# Substitutions in a minibinder against lipoprotein LpqH

The target is lipoprotein LpqH from Mycobacteriaceae.

Target sequence: MRFRPSALAVAAAAVVSGCGLTGSTPTEPSAQSGEVTVDGTTVETQSVECTRQEWTLLIDASAKPGRAEVFLELGGAQPIVRTVNIQNINDLNGVAGGDNGKAEATNDGSIYTISGTVVGSDPGNPGQSRTMPFEIKAPC

Starting binder: SKLEKIVSKRKFSEDIKEIIRRSVKKYFGDFQDPQFGALLNLFLDFYKERGIKSGRLFKRHLEKFLIILKRNSSFKDIIKQFLKLRKEIEAQ

Computed backbone of the complex, before any changes:
Amino acid sequence: MRFRPSALAVAAAAVVSGCGLTGSTPTEPSAQSGEVTVDGTTVETQSVECTRQEWTLLIDASAKPGRAEVFLELGGAQPIVRTVNIQNINDLNGVAGGDNGKAEATNDGSIYTISGTVVGSDPGNPGQSRTMPFEIKAPC
Amino acid sequence: SKLEKIVSKRKFSEDIKEIIRRSVKKYFGDFQDPQFGALLNLFLDFYKERGIKSGRLFKRHLEKFLIILKRNSSFKDIIKQFLKLRKEIEAQ
């Protein structure tokens, strides 16, 4: 078995039976749910975990399937996006960080909005990069 | 290579760049994973802001970070260990 990094993929079967409300005016997002948009397609995230340590913030937004992960630094006037990792959202993967993609973050007091571009592999041509617009809305 | 794209843009000395090339090749060979590239850039950006006082210490810390990447499968665990390593570096 060969992995990057070396780990067994253990599917922790945390079955979350959530009841969605239908047929009414959308309410404001809860503190536990968010959205991820990649290449124009939006997916609701079932849970958002925010871990703050001093002036850093780690956001882990889980969809079913896939996830979006963001590492922010908060010590300045605006949040600084250090890295974005989008995994298996609408069958798409992408990263932002360093010279890959661009990302910026804003906070309206309750929701972090991280947006810009991510770079992933082109599924039809694995040797080529594909740059995609993205947006993550994460209640923290 | 993807590694050279990351390294050639940095304003490190050639000695430091060679440490990065050799250490990354030792632990990961010729990587293709964009996630690895982003995480390597996360580490290198910390040193851009801090500066490098000793090539020997830099190599030691870089290899600790590469071991963190190799031993951890989740982004959360990698970032947690990176922050711990960053505090260790700052204490020196």

Every structure and outcome here is a computed prediction, with nothing measured at the bench.

## 1. Mutant P34L/E49R

The predicted interaction between the target and the P34L/E49R mutant benefits greatly. On binder helix 3, P34 only grazes target V95 and N100, whereas leucine settles against target N93 and G120. Binder Q35 and D45 gain hydrogen bonds to target Q87 and the G98 backbone, respectively. Oddly, E49R trades a salt bridge with target R82 for neighbouring positive charges. The leucine is easier to rationalize, but neither substitution is isolated. This mutant becomes the current lead.

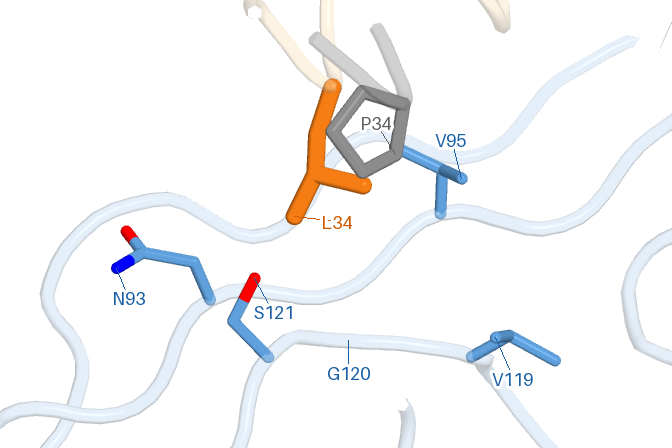
Binder P34L, with the old side chain gray, the new one orange, and target N93, V95, V119, G120 and S121 blue. These views use one predicted model apiece and draw its polar contacts as dashes; the text goes by what most predictions agree on, which may be fewer bonds.

## 2. Mutant K9H/R49N

Next comes K9H/R49N, modelled as a looser binder than the current lead. On binder helix 1, K9 rests against target D99, which the shorter, mostly neutral histidine hardly reaches. Binder N49 removes the like charge beside target R82, but any relief is evidently insufficient.

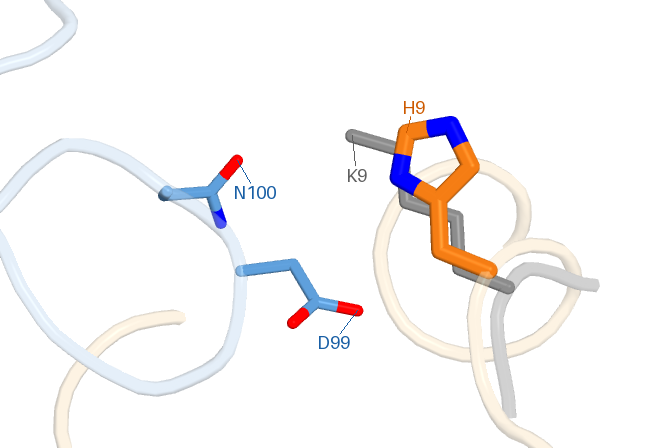
Binder K9H beside target D99 and N100.

## 3. Mutant R10H/A38E

With R10H/A38E in place, predicted binding is about the same as for the current lead. Binder A38 touches target V95, while glutamate extends to hydrogen-bond with the target's G98–N100 loop. Binder H10 gives up a slight contact with target G98. The pose shifts, adding salt bridges but breaking the hydrogen bonds from binder Q35 and D45, so gains and losses may cancel. Neither substitution is kept.

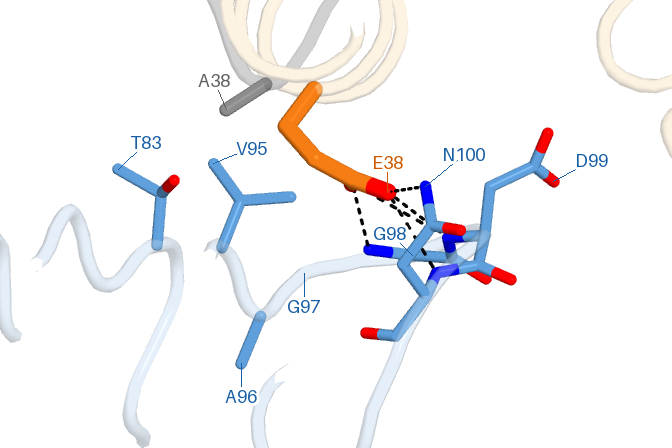
Binder A38E with target T83 and V95 through N100.

## 4. Mutant N41E/I79Q

Against the current lead, N41E/I79Q is predicted to give a far poorer binder, with no reliable placement on the target. In the lead, binder N41 meets target G98, and I79, on binder helix 5, covers target L58 and F71. A polar amide may suit that greasy patch badly, and the new glutamate could repel target D99.

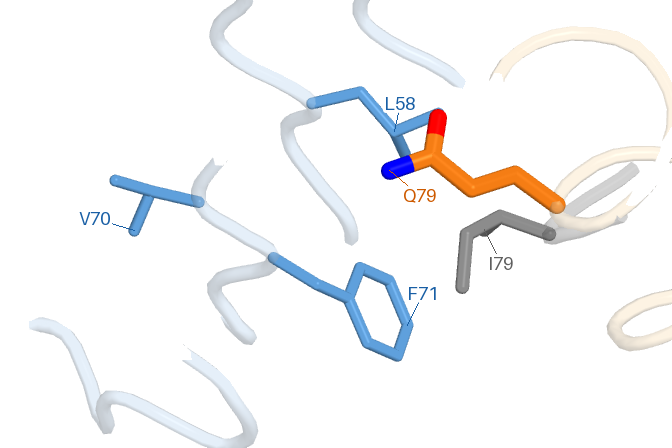
Binder I79Q, overlaid on the lead's pose, with target L58, V70 and F71.

## 5. Mutant L34M/I79W

If L34M/I79W is made, binding is expected to be far poorer. No dependable pose emerges to show what replaces binder L34's contacts with target N93 and G120, or binder I79's with target L58 and F71. Methionine is the milder change, so I suspect the tryptophan's bulk.

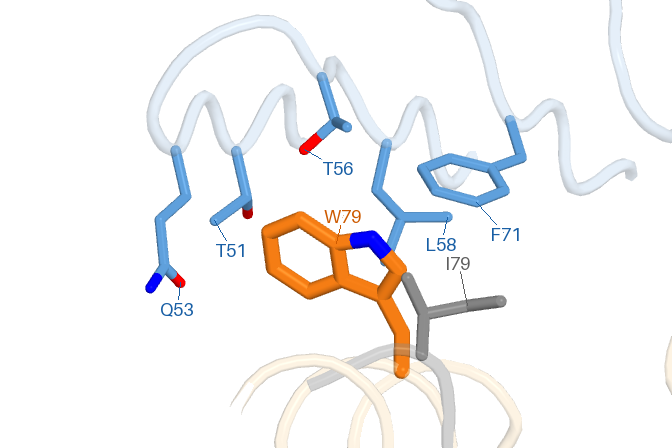
Binder I79W near target T51, Q53, T56, L58 and F71.

## 6. Mutant L34F/L42V

The modelled interaction between the target and L34F/L42V suffers. Binder F34 leaves target N93 and spreads over V95, V119, G120, S121 and S129. Binder V42 retains target F71 and R82 and adds T83. The hydrogen bonds from binder Q35 and D45 disappear, however, which may outweigh the broader packing.

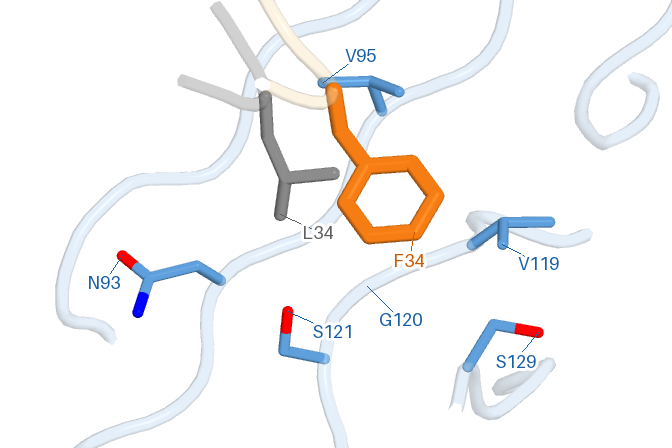
Binder L34F among target N93, V95, V119, G120, S121 and S129.

## 7. Mutant K5A/L42V

Here the mutant is K5A/L42V, predicted to bind more loosely than the current lead. Binder K5 has no lasting contact, and alanine merely brushes target D99. Binder V42 keeps target R82 but loses F71, and the same hydrogen bonds vanish again. Both L42V mutants fall behind, suggesting that leucine's reach matters.

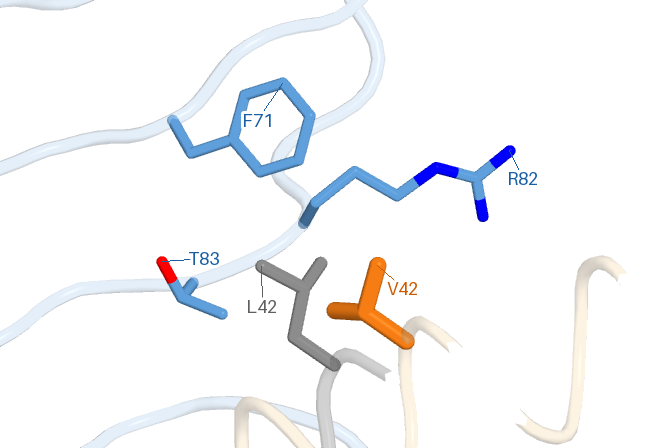
Binder L42V facing target F71, R82 and T83.

## 8. Mutant L34E/R49K

With L34E/R49K in place, computed binding is much weaker than for the current lead. Binder K49 preserves the positive charge near target R82, while binder E34 exchanges target N93 and G120 for V95. The likelier cost is pressing a carboxylate against a nonpolar side chain.

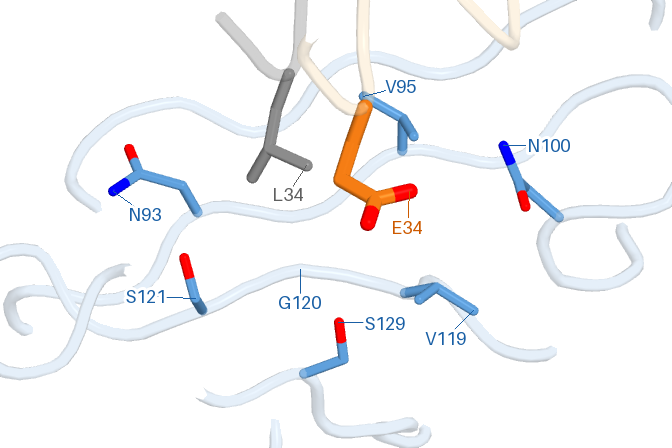
Binder L34E with nearby target residues, including N93, V95 and G120.

## 9. Mutant A38V/N41S

Against the current lead, A38V/N41S is predicted to give a better binder. Where binder A38 reaches only target V95, valine also engages T83, A96 and G97, plausibly filling spare room. Binder S41 sits more lightly on target G98 than asparagine does.

The pose shifts: R10, in a binder loop, forms a salt bridge with target D99, and binder L34 and L42 gain target V119 and T83, respectively. The hydrogen bonds from binder Q35 and D45 are lost here too, so they appear dispensable. This mutant becomes the current lead.

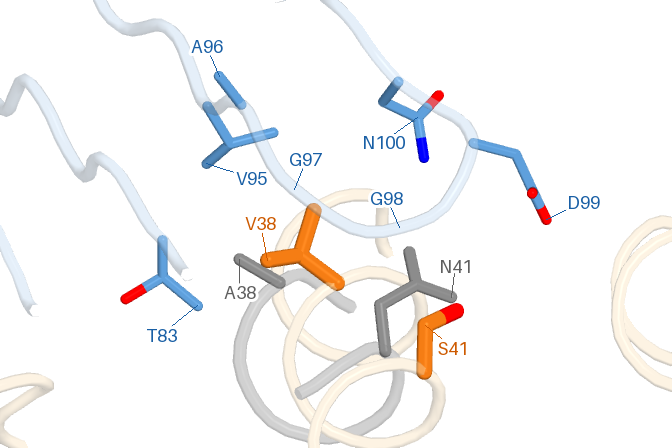
Binder A38V/N41S alongside target T83 and V95 through N100.

## 10. Mutant K9S/Q35S

If K9S/Q35S is made, binding is expected to be comparable, and the lead stands. Binder S9 replaces lysine's packing against target D99 with a hydrogen bond. Binder Q35 now only skims target N85 and V95, so shortening it probably sacrifices little.

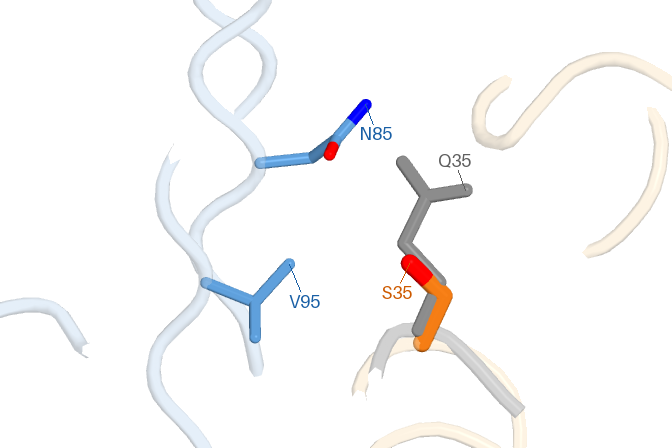
Binder Q35S near target N85 and V95.

## 11. Mutant L42K/R86Q

The predicted interaction between the target and L42K/R86Q suffers badly, leaving no trustworthy pose. In the lead, binder L42 nestles against target F71, R82 and T83, and binder R86 pairs with target E73. Lysine would bring positive charge beside the target arginine, and glutamine cannot maintain the salt bridge. Either could be responsible.

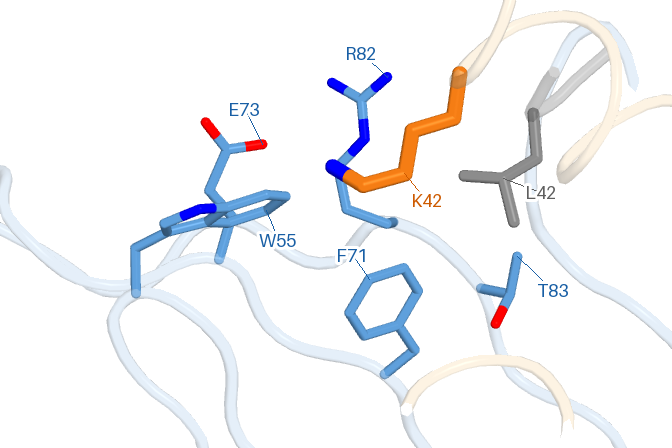
Binder L42K among target W55, F71, E73, R82 and T83.

## 12. Mutant R49E/F82W

Now it is R49E/F82W, modelled as a looser binder than the current lead. Restoring binder E49 does not restore its original salt bridge with target R82, and binder position 82 only grazes target F71 with either ring. The contacts do not explain the decline.

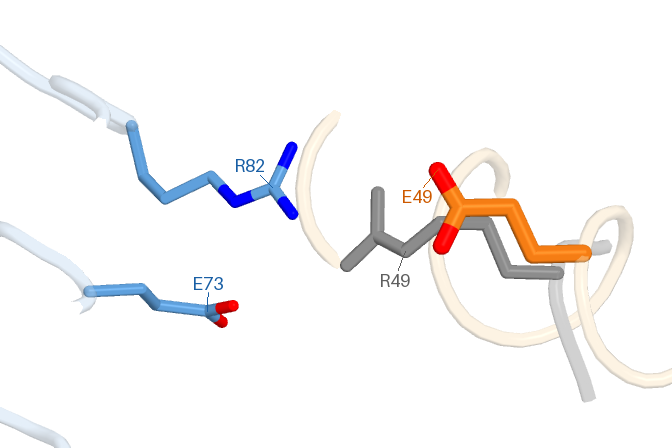
Binder R49E near target E73 and R82.

## 13. Mutant K9S/H61F

With K9S/H61F in place, predicted binding roughly matches the current lead, which is retained. Binder S9 again hydrogen-bonds to target D99, while position 61, on binder helix 4, has no persistent target contact before or after. A new salt bridge from binder R49 to target E73 brings no evident net gain.

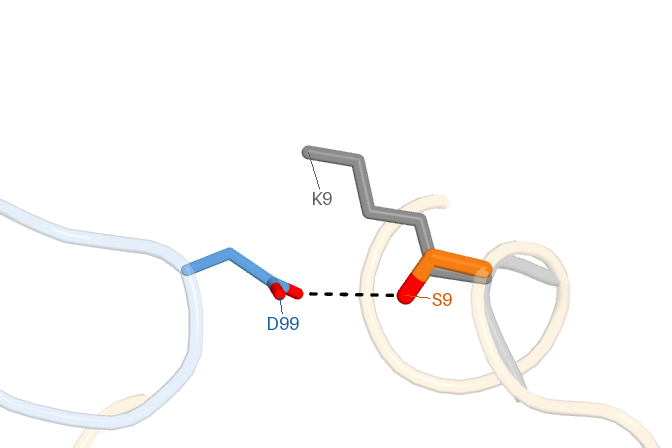
Binder K9S beside target D99.

## 14. Mutant R10E/D45F

Against the current lead, R10E/D45F is predicted to give a poorer binder. Reversing the charge of binder R10 removes its salt bridge to target D99, a plausible cause. Binder position 45 goes from brushing target G98 to lying against R82. Neither that nor new salt bridges, binder K9 to target D99 and binder R49 to target E73, makes up the difference.

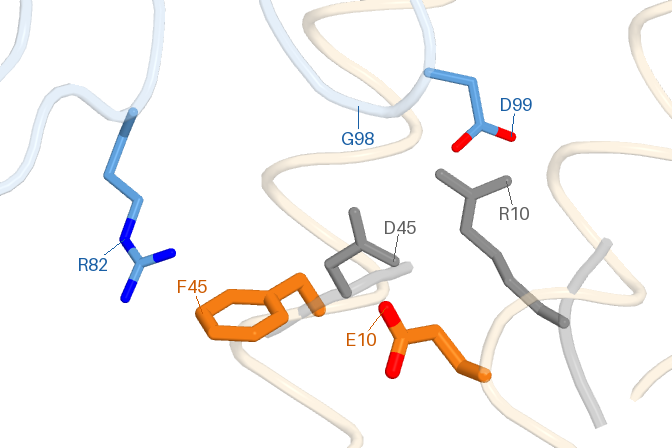
Binder R10E/D45F with target R82, G98 and D99.

## 15. Mutant R50K/K87R

If R50K/K87R is made, binding is expected to be comparable, and the lead is unchanged. Binder position 50 stays clear of the target. Binder R87 loses lysine's salt bridge with target E54, perhaps offset by one gained between binder K9 and target D99.

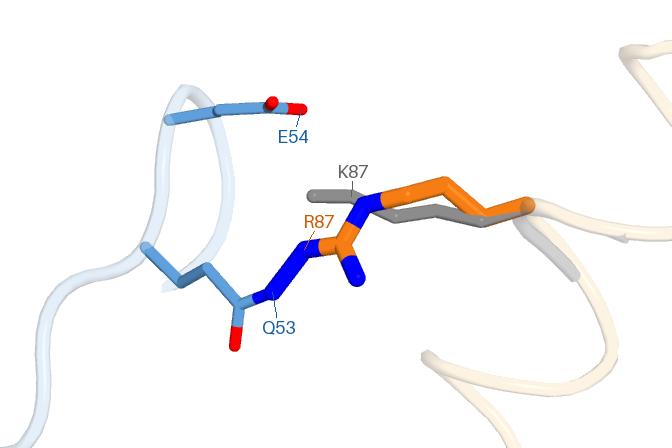
Binder K87R near target Q53 and E54.

## 16. Mutant L42A/F75K

The computed interaction between the target and L42A/F75K suffers severely, and the binder cannot be placed with confidence. Alanine would strip away much of binder L42's contact with target F71, R82 and T83. Lysine removes the ring that binder F75 lays across target E69, T83 and N85. Both interface helices probably lose packing at once.

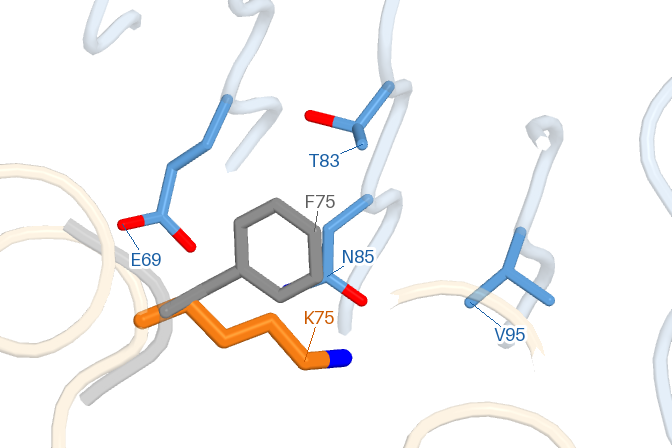
Binder F75K, overlaid on the lead's pose, with target E69, T83, N85 and V95.

## 17. Mutant K9S/D15E

This time it is K9S/D15E, predicted to bind about as tightly as the current lead, and it is not carried forward. Position 15, on binder helix 2, holds no target contact with either acid. Binder S9 again swaps packing for a hydrogen bond to target D99, apparently an even trade.

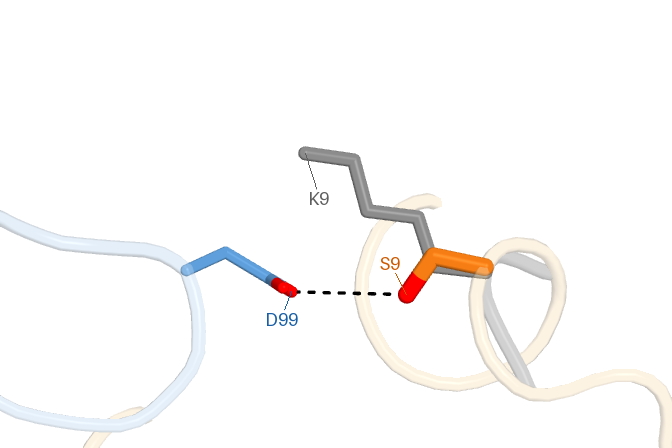
Binder K9S next to target D99.

## 18. Mutant V38T/K76W

With V38T/K76W in place, modelled binding is weaker than for the current lead. Binder T38 keeps target G97 and hydrogen-bonds to N100, but releases T83, V95 and A96. Binder W76 covers target L58, I59, D60 and E69, yet forfeits lysine's salt bridges to target E49 and D60 and the backbone hydrogen bond to target E69. Each new residue seems a poorer chemical match.

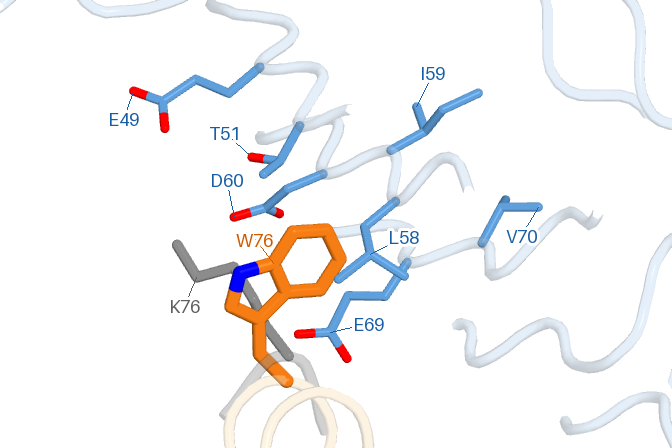
Binder K76W with surrounding target residues, including E49, L58, D60 and E69.

## 19. Mutant L42I/R86E

Against the current lead, L42I/R86E is predicted to give a far poorer binder. Binder I42 holds target R82 but loses F71 and T83, and binder position 86 switches its salt bridge from target E73 to R82. The pose moves, and binder F75 leaves target T83 and N85. The new charge pair probably cannot repay so much lost packing.

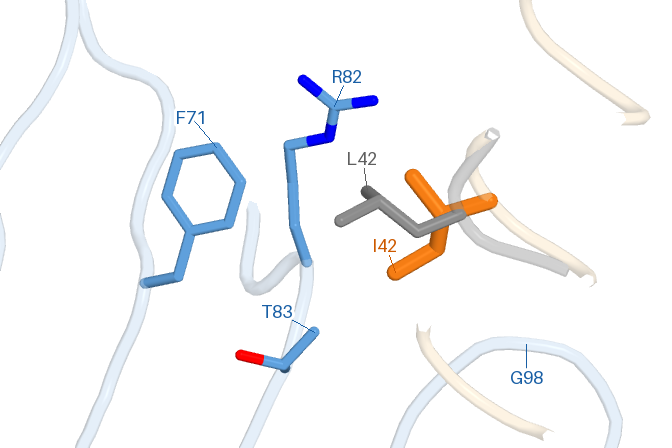
Binder L42I with target F71, R82, T83 and G98.

## The best design

The best design is mutant 9, carrying P34L/A38V/N41S/E49R. Its interface is modelled with confidence, and it is predicted to bind far better than the starting design.

Final binder: SKLEKIVSKRKFSEDIKEIIRRSVKKYFGDFQDLQFGVLLSLFLDFYKRRGIKSGRLFKRHLEKFLIILKRNSSFKDIIKQFLKLRKEIEAQ

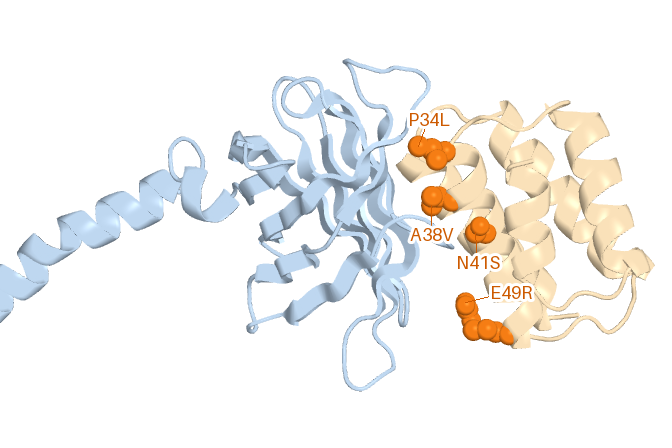
The whole final complex, with the target pale blue, the binder pale orange and the side chains that differ from the start as orange spheres.

## What LpqH wants from a binder

The predictions favor hydrophobic side chains from binder helices 3 and 5 against the target's strands. On helix 3, that means L34 against target V119 and G120, V38 against target T83 and V95–G97, and L42 against target F71, R82 and T83. On helix 5, it means F75 across target E69, T83 and N85, and I79 against target L58 and F71.

Around this core, they favor positive binder residues facing target acids: R10 with D99, K76 with E49 and D60, and R86 with E73. Binder R49 also stays, although its contacts do not explain its value. Binder positions 9, 15, 35, 50, 61 and 87 tolerate the substitutions tried.

Because substitutions come in pairs, individual preferences remain inferences. Still, the predictions argue against binders that shorten or rebranch L42, put charge at 34, 42 or 75, make 79 polar or bulky, or remove the positive charge at 76 or 86.